How does a binder grip a surface where greasy side chains lie among charges and exposed backbone? It has to cover the hydrophobic patches while offering a partner to each polar group it takes away from water. That is the problem set for a nanobody by this site on a DUF6876 domain-containing protein from Cyanophyceae.

Target sequence: MKTPQEIASELNQFYGSATLYKHWLGLKYTEGIQYLAQEANCYWLLDAIASHQTKNLLLNPKLREFQIWHLRVQENSGILICEWDTNQEVLRQEIKYTDFPLSHIKLYLVEKVLMLPNEY

Starting nanobody: QVQLVESGGGMVQPGGSLRLSCAASGFTVSNYLMSWVRRAPGKGPEWVSTINRSRDFKDYADSVKGRFTISRDNAKNTLYLQMNSLKPEDTALYYCAKVDISGDRMRKYWGQGTQVTVSS

Every structure and every effect on binding described here comes from computation, and none from experiment. Residues are numbered sequentially along each chain, without an antibody numbering scheme. Each round makes substitutions in the binder and is compared with the reference, the best design so far, beginning with the starting nanobody.

## Round 1: L33F

Q: What happens when L33F puts an aromatic ring into CDR1?

A: The variant is predicted to bind far worse. Binder L33 rests against target F66, V110 and Y120, and its backbone hydrogen-bonds to Y120. With phenylalanine, no reliable complex emerges, perhaps because the ring cannot fit without its neighbours rearranging.

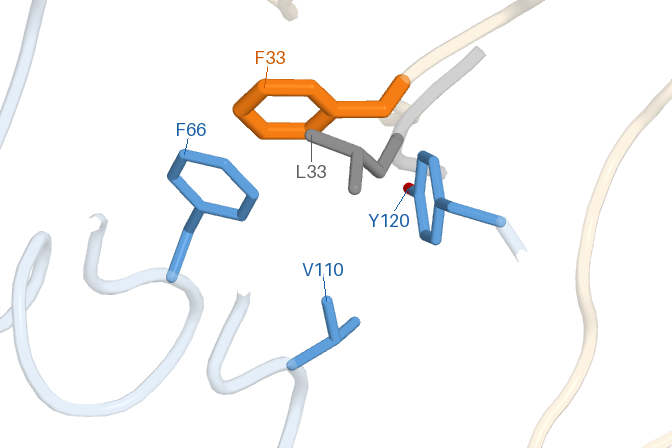
L33F beside target F66, V110 and Y120, with the old side chain in gray, the new one in orange and target residues in blue. These views use one predicted model apiece and draw its polar contacts as dashes; the discussion ignores those that don't recur across predictions.

## Round 2: K108V

Q: How does K108V, a trade of lysine for valine in CDR3, fare?

A: By the model, it is far less likely to bind. Binder K108 hydrogen-bonds to the backbone of target Y15, N118 and Y120 and lies against Y120. Valine's short side chain cannot donate hydrogen bonds, which probably explains why the binder's placement becomes uncertain.

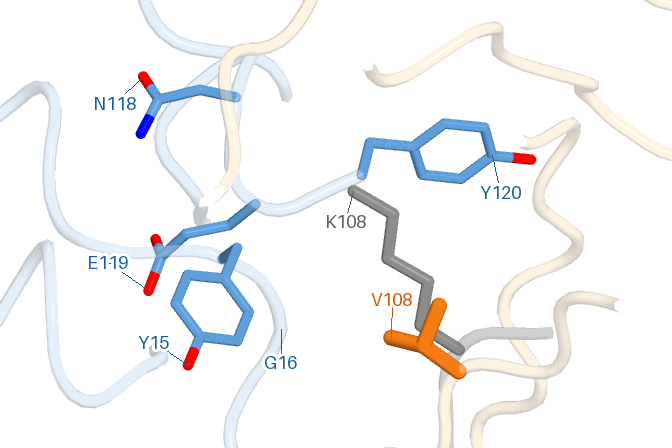
K108V among target Y15, G16, N118, E119 and Y120.

## Round 3: M34V and K58Y

Q: What follows from M34V in CDR1 together with K58Y in CDR2?

A: The pair is inferior by the score. Binder position 34 only grazes target Y120 in either form, and position 58 keeps its backbone hydrogen bond to target T86. Binder T50 even gains a hydrogen bond to target Y108, so the contacts leave the decline unexplained.

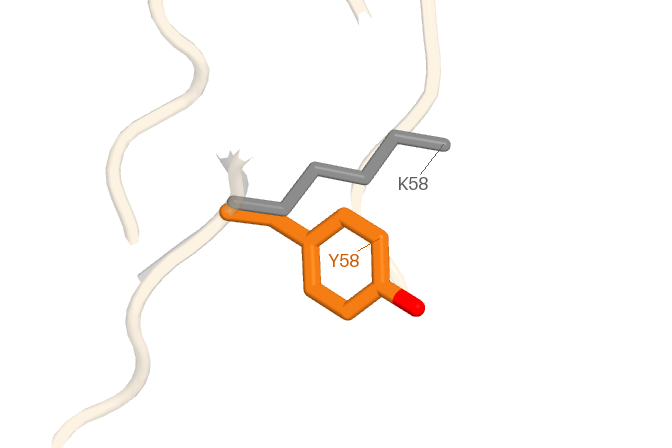
K58Y, with no target residue near enough to draw.

## Round 4: M106N

Q: What does a small amide do in CDR3, through M106N?

A: It is predicted to diminish binding sharply. Binder M106 nestles among target S17, L20, T30, M115 and E119, whereas the variant has no dependable bound arrangement. A long, flexible, nonpolar chain seems suited to this hollow, and asparagine is both shorter and harder to strip of water.

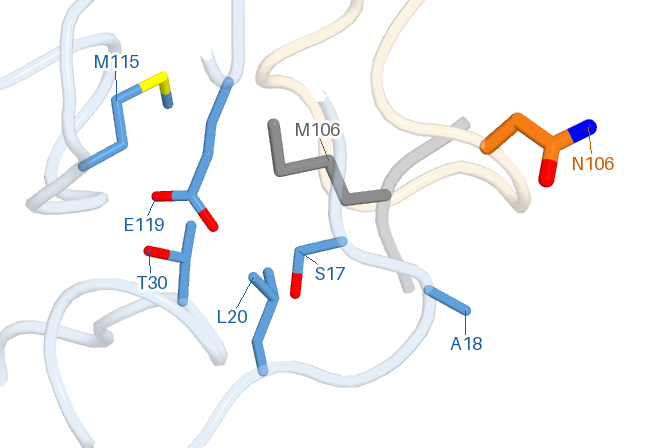
M106N laid onto the reference pose, near target S17, L20, T30, M115 and E119.

## Round 5: D104V and K108Y

Q: Suppose D104V and K108Y remove two opposite charges from CDR3. What then?

A: A much weaker binder is expected. Binder D104 forms salt bridges with target K22 and K28 and pairs backbone to backbone with target L20. Valine cannot form those bridges, and tyrosine is unlikely to reproduce the hydrogen bonds of binder K108. Either change could be why the complex is no longer modelled with confidence.

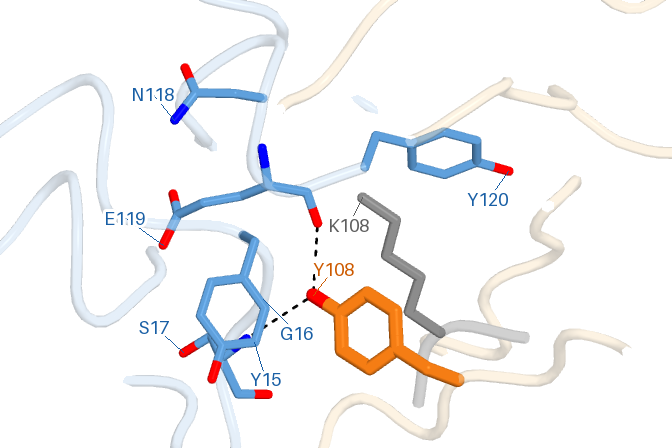
K108Y near target Y15, N118, E119 and Y120.

## Round 6: I101E and M106G

Q: Where do I101E and M106G, both in CDR3, leave the design?

A: It is far inferior by the score. Binder I101 covers target V110 and V113 in the reference, but the variant finds no convincing fit. Glutamate would bring charge to those valines, and glycine would empty the methionine's hollow. Both are plausible costs, and their shares are unknown.

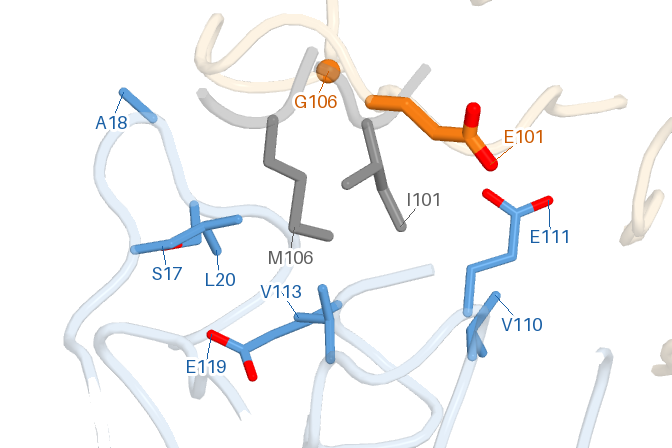
I101E and M106G laid onto the reference pose, near target S17, L20, V110, V113 and E119.

## Round 7: I101K and D104G

Q: And if I101K and D104G make CDR3 more positive?

A: Binding is far less likely, by the model. The contacts of binder I101 and D104 give way to an unsettled complex. Lysine may sit poorly on the target's valines, while glycine loosens the loop and offers no countercharge to target K22 and K28.

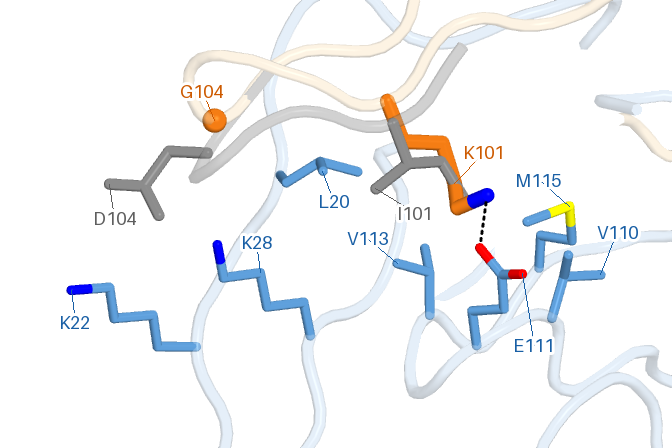
I101K and D104G with target L20, K22, K28, V110 and V113.

## Round 8: T50Y and M106H

Q: What comes of two new rings, T50Y in CDR2 and M106H in CDR3?

A: The design is predicted to bind much worse. In the reference, binder T50 touches target Y108 and binder M106 fills its hollow; the variant cannot be placed reliably. Tyrosine may crowd the first spot, or histidine may be too rigid and polar for the second. The starting nanobody remains the reference.

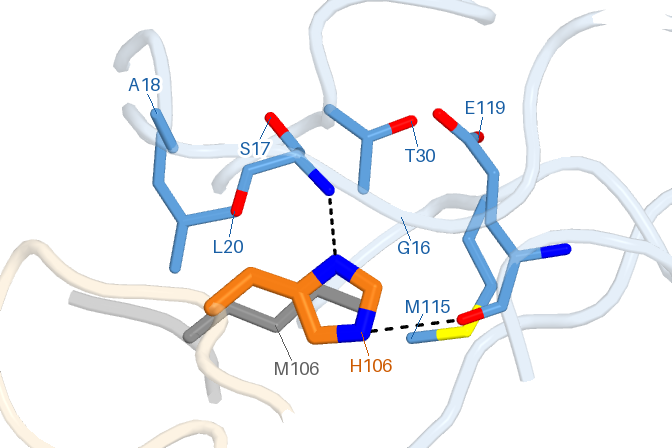
M106H among target S17, L20, T30, M115 and E119.

## Round 9: F57L

Q: How does CDR2 respond to F57L?

A: This is predicted to boost binding greatly, and the variant becomes the reference. Binder L57 keeps the phenylalanine's contacts with target F66, I68 and D85 and adds W84. Nearby, binder T50 gains contact with target F66 and a hydrogen bond to target Y108, while binder D59 reaches target I68. Removing the rigid ring appears to let CDR2 settle more closely.

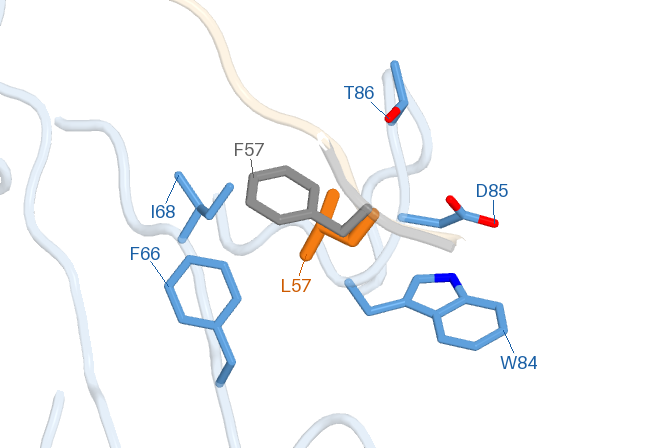
F57L beside target F66, I68, W84, D85 and T86.

## Round 10: T50M

Q: What is the effect of a longer, nonpolar side chain, T50M?

A: It is predicted to bind about as well, so the reference keeps threonine. Methionine still touches target F66 and Y108 and adds Y120, but gives up the hydrogen bond to Y108. Binder S35 and I51 gain hydrogen bonds to target Y120 as binder L33 loses its own. The gains and losses seem to cancel.

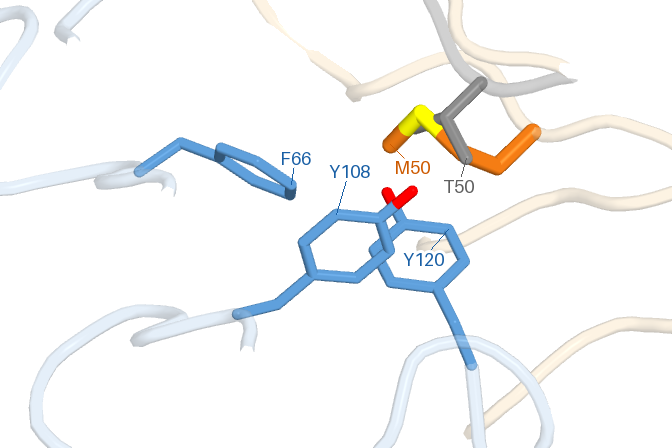
T50M with target F66, Y108 and Y120.

## Round 11: D56Q and V99I

Q: What should we expect of D56Q in CDR2 with V99I in CDR3?

A: This is expected to be a far weaker binder. The salt bridge from binder D56 to target K62 becomes a neutral hydrogen bond, although the acid's closeness to the like charge of target D85 also goes. Binder I99 keeps contact with target Y120 and adds M115. The lost charge pair may be responsible, but crowding by isoleucine cannot be excluded.

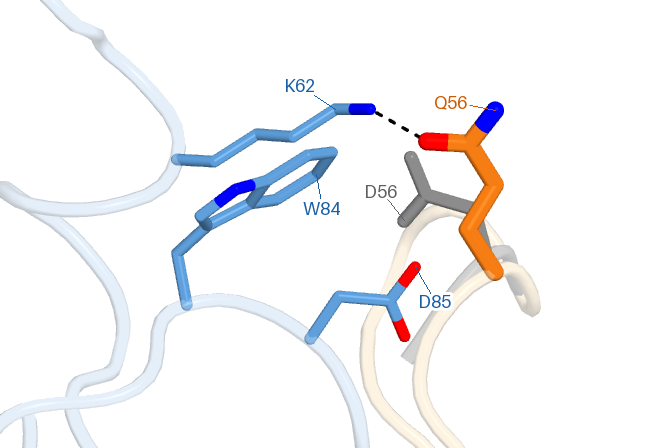
D56Q near target K62, W84 and D85.

## Round 12: L33P and I101L

Q: How do two nonpolar exchanges, L33P and I101L, compare with the reference?

A: They are predicted to diminish binding severely. Binder P33 touches only target Y120, losing F66, V110 and the backbone hydrogen bond, and binder T50 parts from target Y108. Binder L101 retains both target valines and adds M115. Proline, short and lacking a backbone NH, is the likelier culprit, though it is not tested alone.

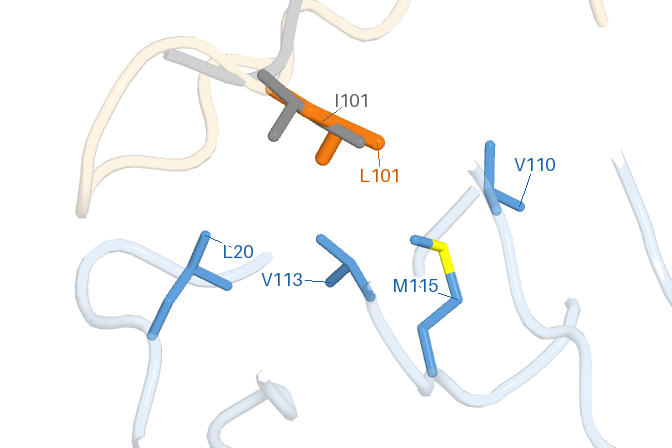
I101L among target L20, V110, V113 and M115.

## Round 13: D56R and L57N

Q: What about changing two CDR2 neighbours, with D56R and L57N?

A: By the score, the result is greatly inferior. Binder R56 loses the salt bridge to target K62 and merely brushes D85. Binder N57 hydrogen-bonds to the backbone of target W84 and T86 but no longer fits against I68 or W84. The new bonds apparently do not repay the combined losses.

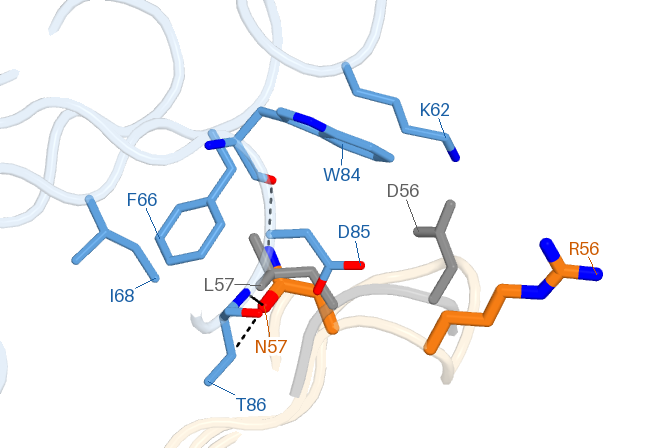
D56R and L57N with target K62, F66, I68, W84, D85 and T86.

## Round 14: R53A and L57F

Q: What happens with R53A and L57F together in CDR2?

A: The variant is much less likely to bind, by the model. Binder R53 forms salt bridges with target E65 and E111, whereas alanine makes no lasting contact. Binder F57 trades target W84 and D85 for Y108. Round 9 already favors leucine over phenylalanine, so the arginine's own contribution remains uncertain.

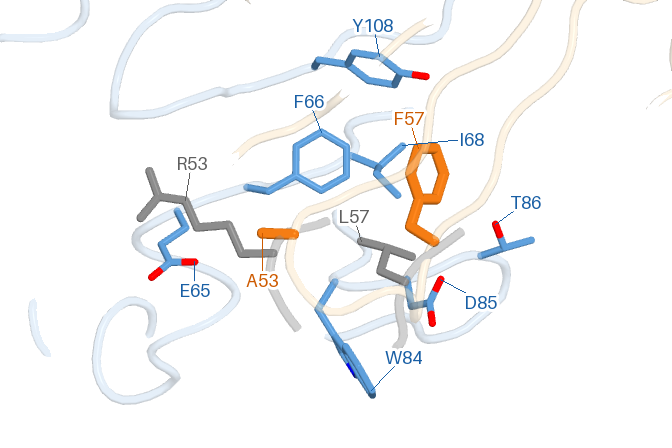
R53A and L57F near target E65, F66, I68, W84, D85 and Y108.

## Round 15: V99W and M106V

Q: What if V99W enlarges one CDR3 side chain while M106V shrinks another?

A: Predicted binding is far worse. Binder V99 leans on target Y120, and binder M106 both fills its hollow and pairs with the backbone of target A18. The variant yields no trustworthy complex; tryptophan may be too large for its place, or valine too short for the hollow.

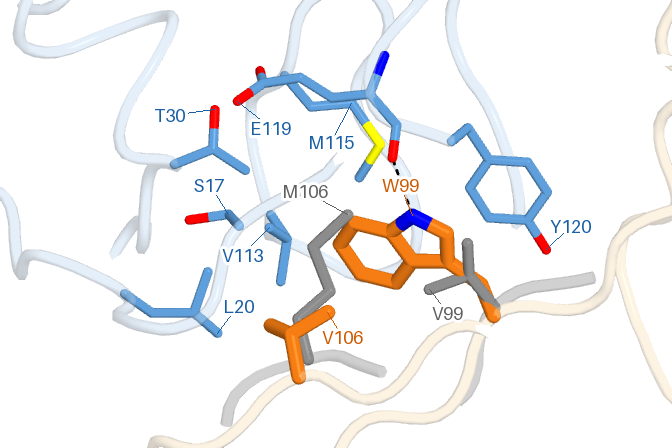
V99W and M106V among target S17, L20, T30, M115, E119 and Y120.

## Round 16: V29F and N31K

Q: How do V29F and N31K in CDR1 affect the design?

A: It is predicted to bind better, and both substitutions join L57 in the reference. Neither position holds a contact with the target, before or after, but binder S35 gains a hydrogen bond to the backbone of target Y120. An indirect effect on loop shape is possible, though the contacts cannot say which substitution matters.

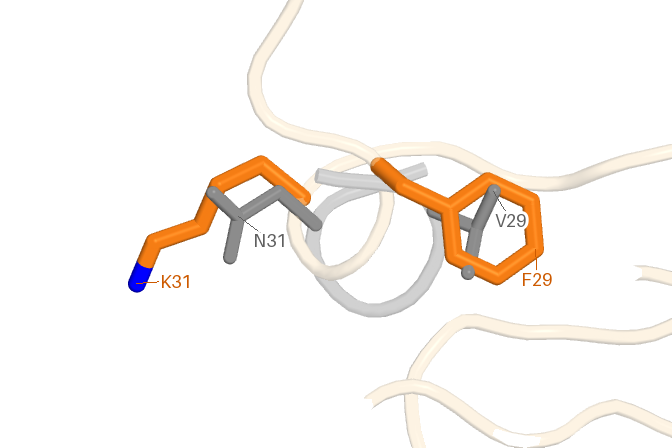
V29F and N31K, with no target residue close enough to show.

## Round 17: R55G and L57R

Q: What results when R55G and L57R move an arginine along CDR2?

A: The variant is superior by the score and becomes the reference. Binder position 55 has no persistent target contact in either form. Binder R57 gives up target I68 and D85, but lies along K62, F66 and W84 and hydrogen-bonds to their backbones. Arginine plausibly combines a flexible, leucine-like stem with a hydrogen-bonding tip, although glycine may also help the loop adjust.

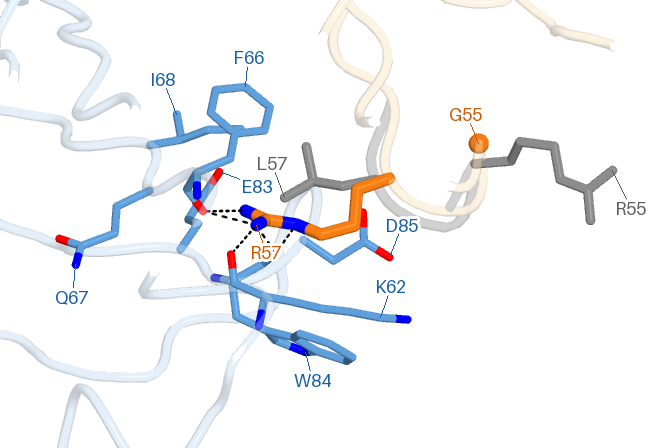
R55G and L57R with target K62, F66, I68, W84 and D85.

## Round 18: L33F and D59N

Q: How does L33F behave in this reference, alongside D59N in CDR2?

A: The pair is expected to give a weaker binder and is not kept. Binder F33 loses target F66 and the backbone hydrogen bond to Y120. Binder N59 gives up the salt bridge to target K106 and the hydrogen bond to target Y108, bonding to D85 and Y120 instead. The decline is milder than in round 1, which suggests that the ring's cost depends on its surroundings.

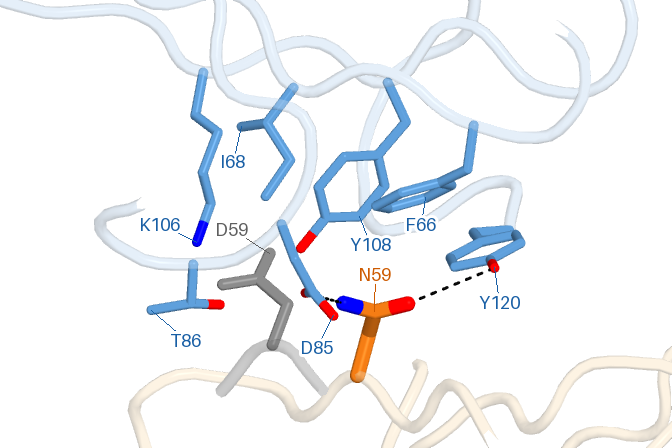
D59N near target F66, I68, D85, K106, Y108 and Y120.

## The design and its target

The best design overall comes from round 17. It carries V29F, N31K, R55G and F57R relative to the start, is predicted to bind far better, and has a confidently modelled interface.

Final sequence: QVQLVESGGGMVQPGGSLRLSCAASGFTFSKYLMSWVRRAPGKGPEWVSTINRSGDRKDYADSVKGRFTISRDNAKNTLYLQMNSLKPEDTALYYCAKVDISGDRMRKYWGQGTQVTVSS

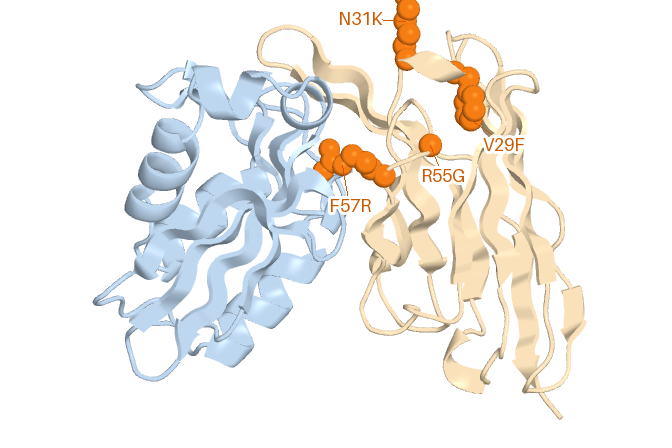
The whole final complex, with the target in pale blue, the binder in pale orange and side chains that differ from the start as orange spheres.

In CDR3, the predictions favor methionine at binder position 106, in the hollow by target L20 and M115, and lysine at 108, bonding to the target's backbone. Single substitutions support both, as one does leucine at 33 in CDR1, against target F66 and Y120. Paired substitutions give less direct support for compact hydrophobic residues at binder 99 and 101, and for matched charges: binder D104 with target K22 and K28, binder D56 with target K62, binder D59 with target K106, and binder R53 with target E65 and E111.

At binder position 57, the predictions favor a non-aromatic side chain that can lie against target F66 and W84: leucine or, better still, arginine accompanied by G55. Position 50 accepts threonine or methionine, and binder F29 and K31 are favored as a pair despite making no steady contact. The changes to avoid, by the model, are shortening the side chains at binder 106 or 108, putting a ring at 33 and, less certainly, adding charge at 101 or removing the charges that pair with the target.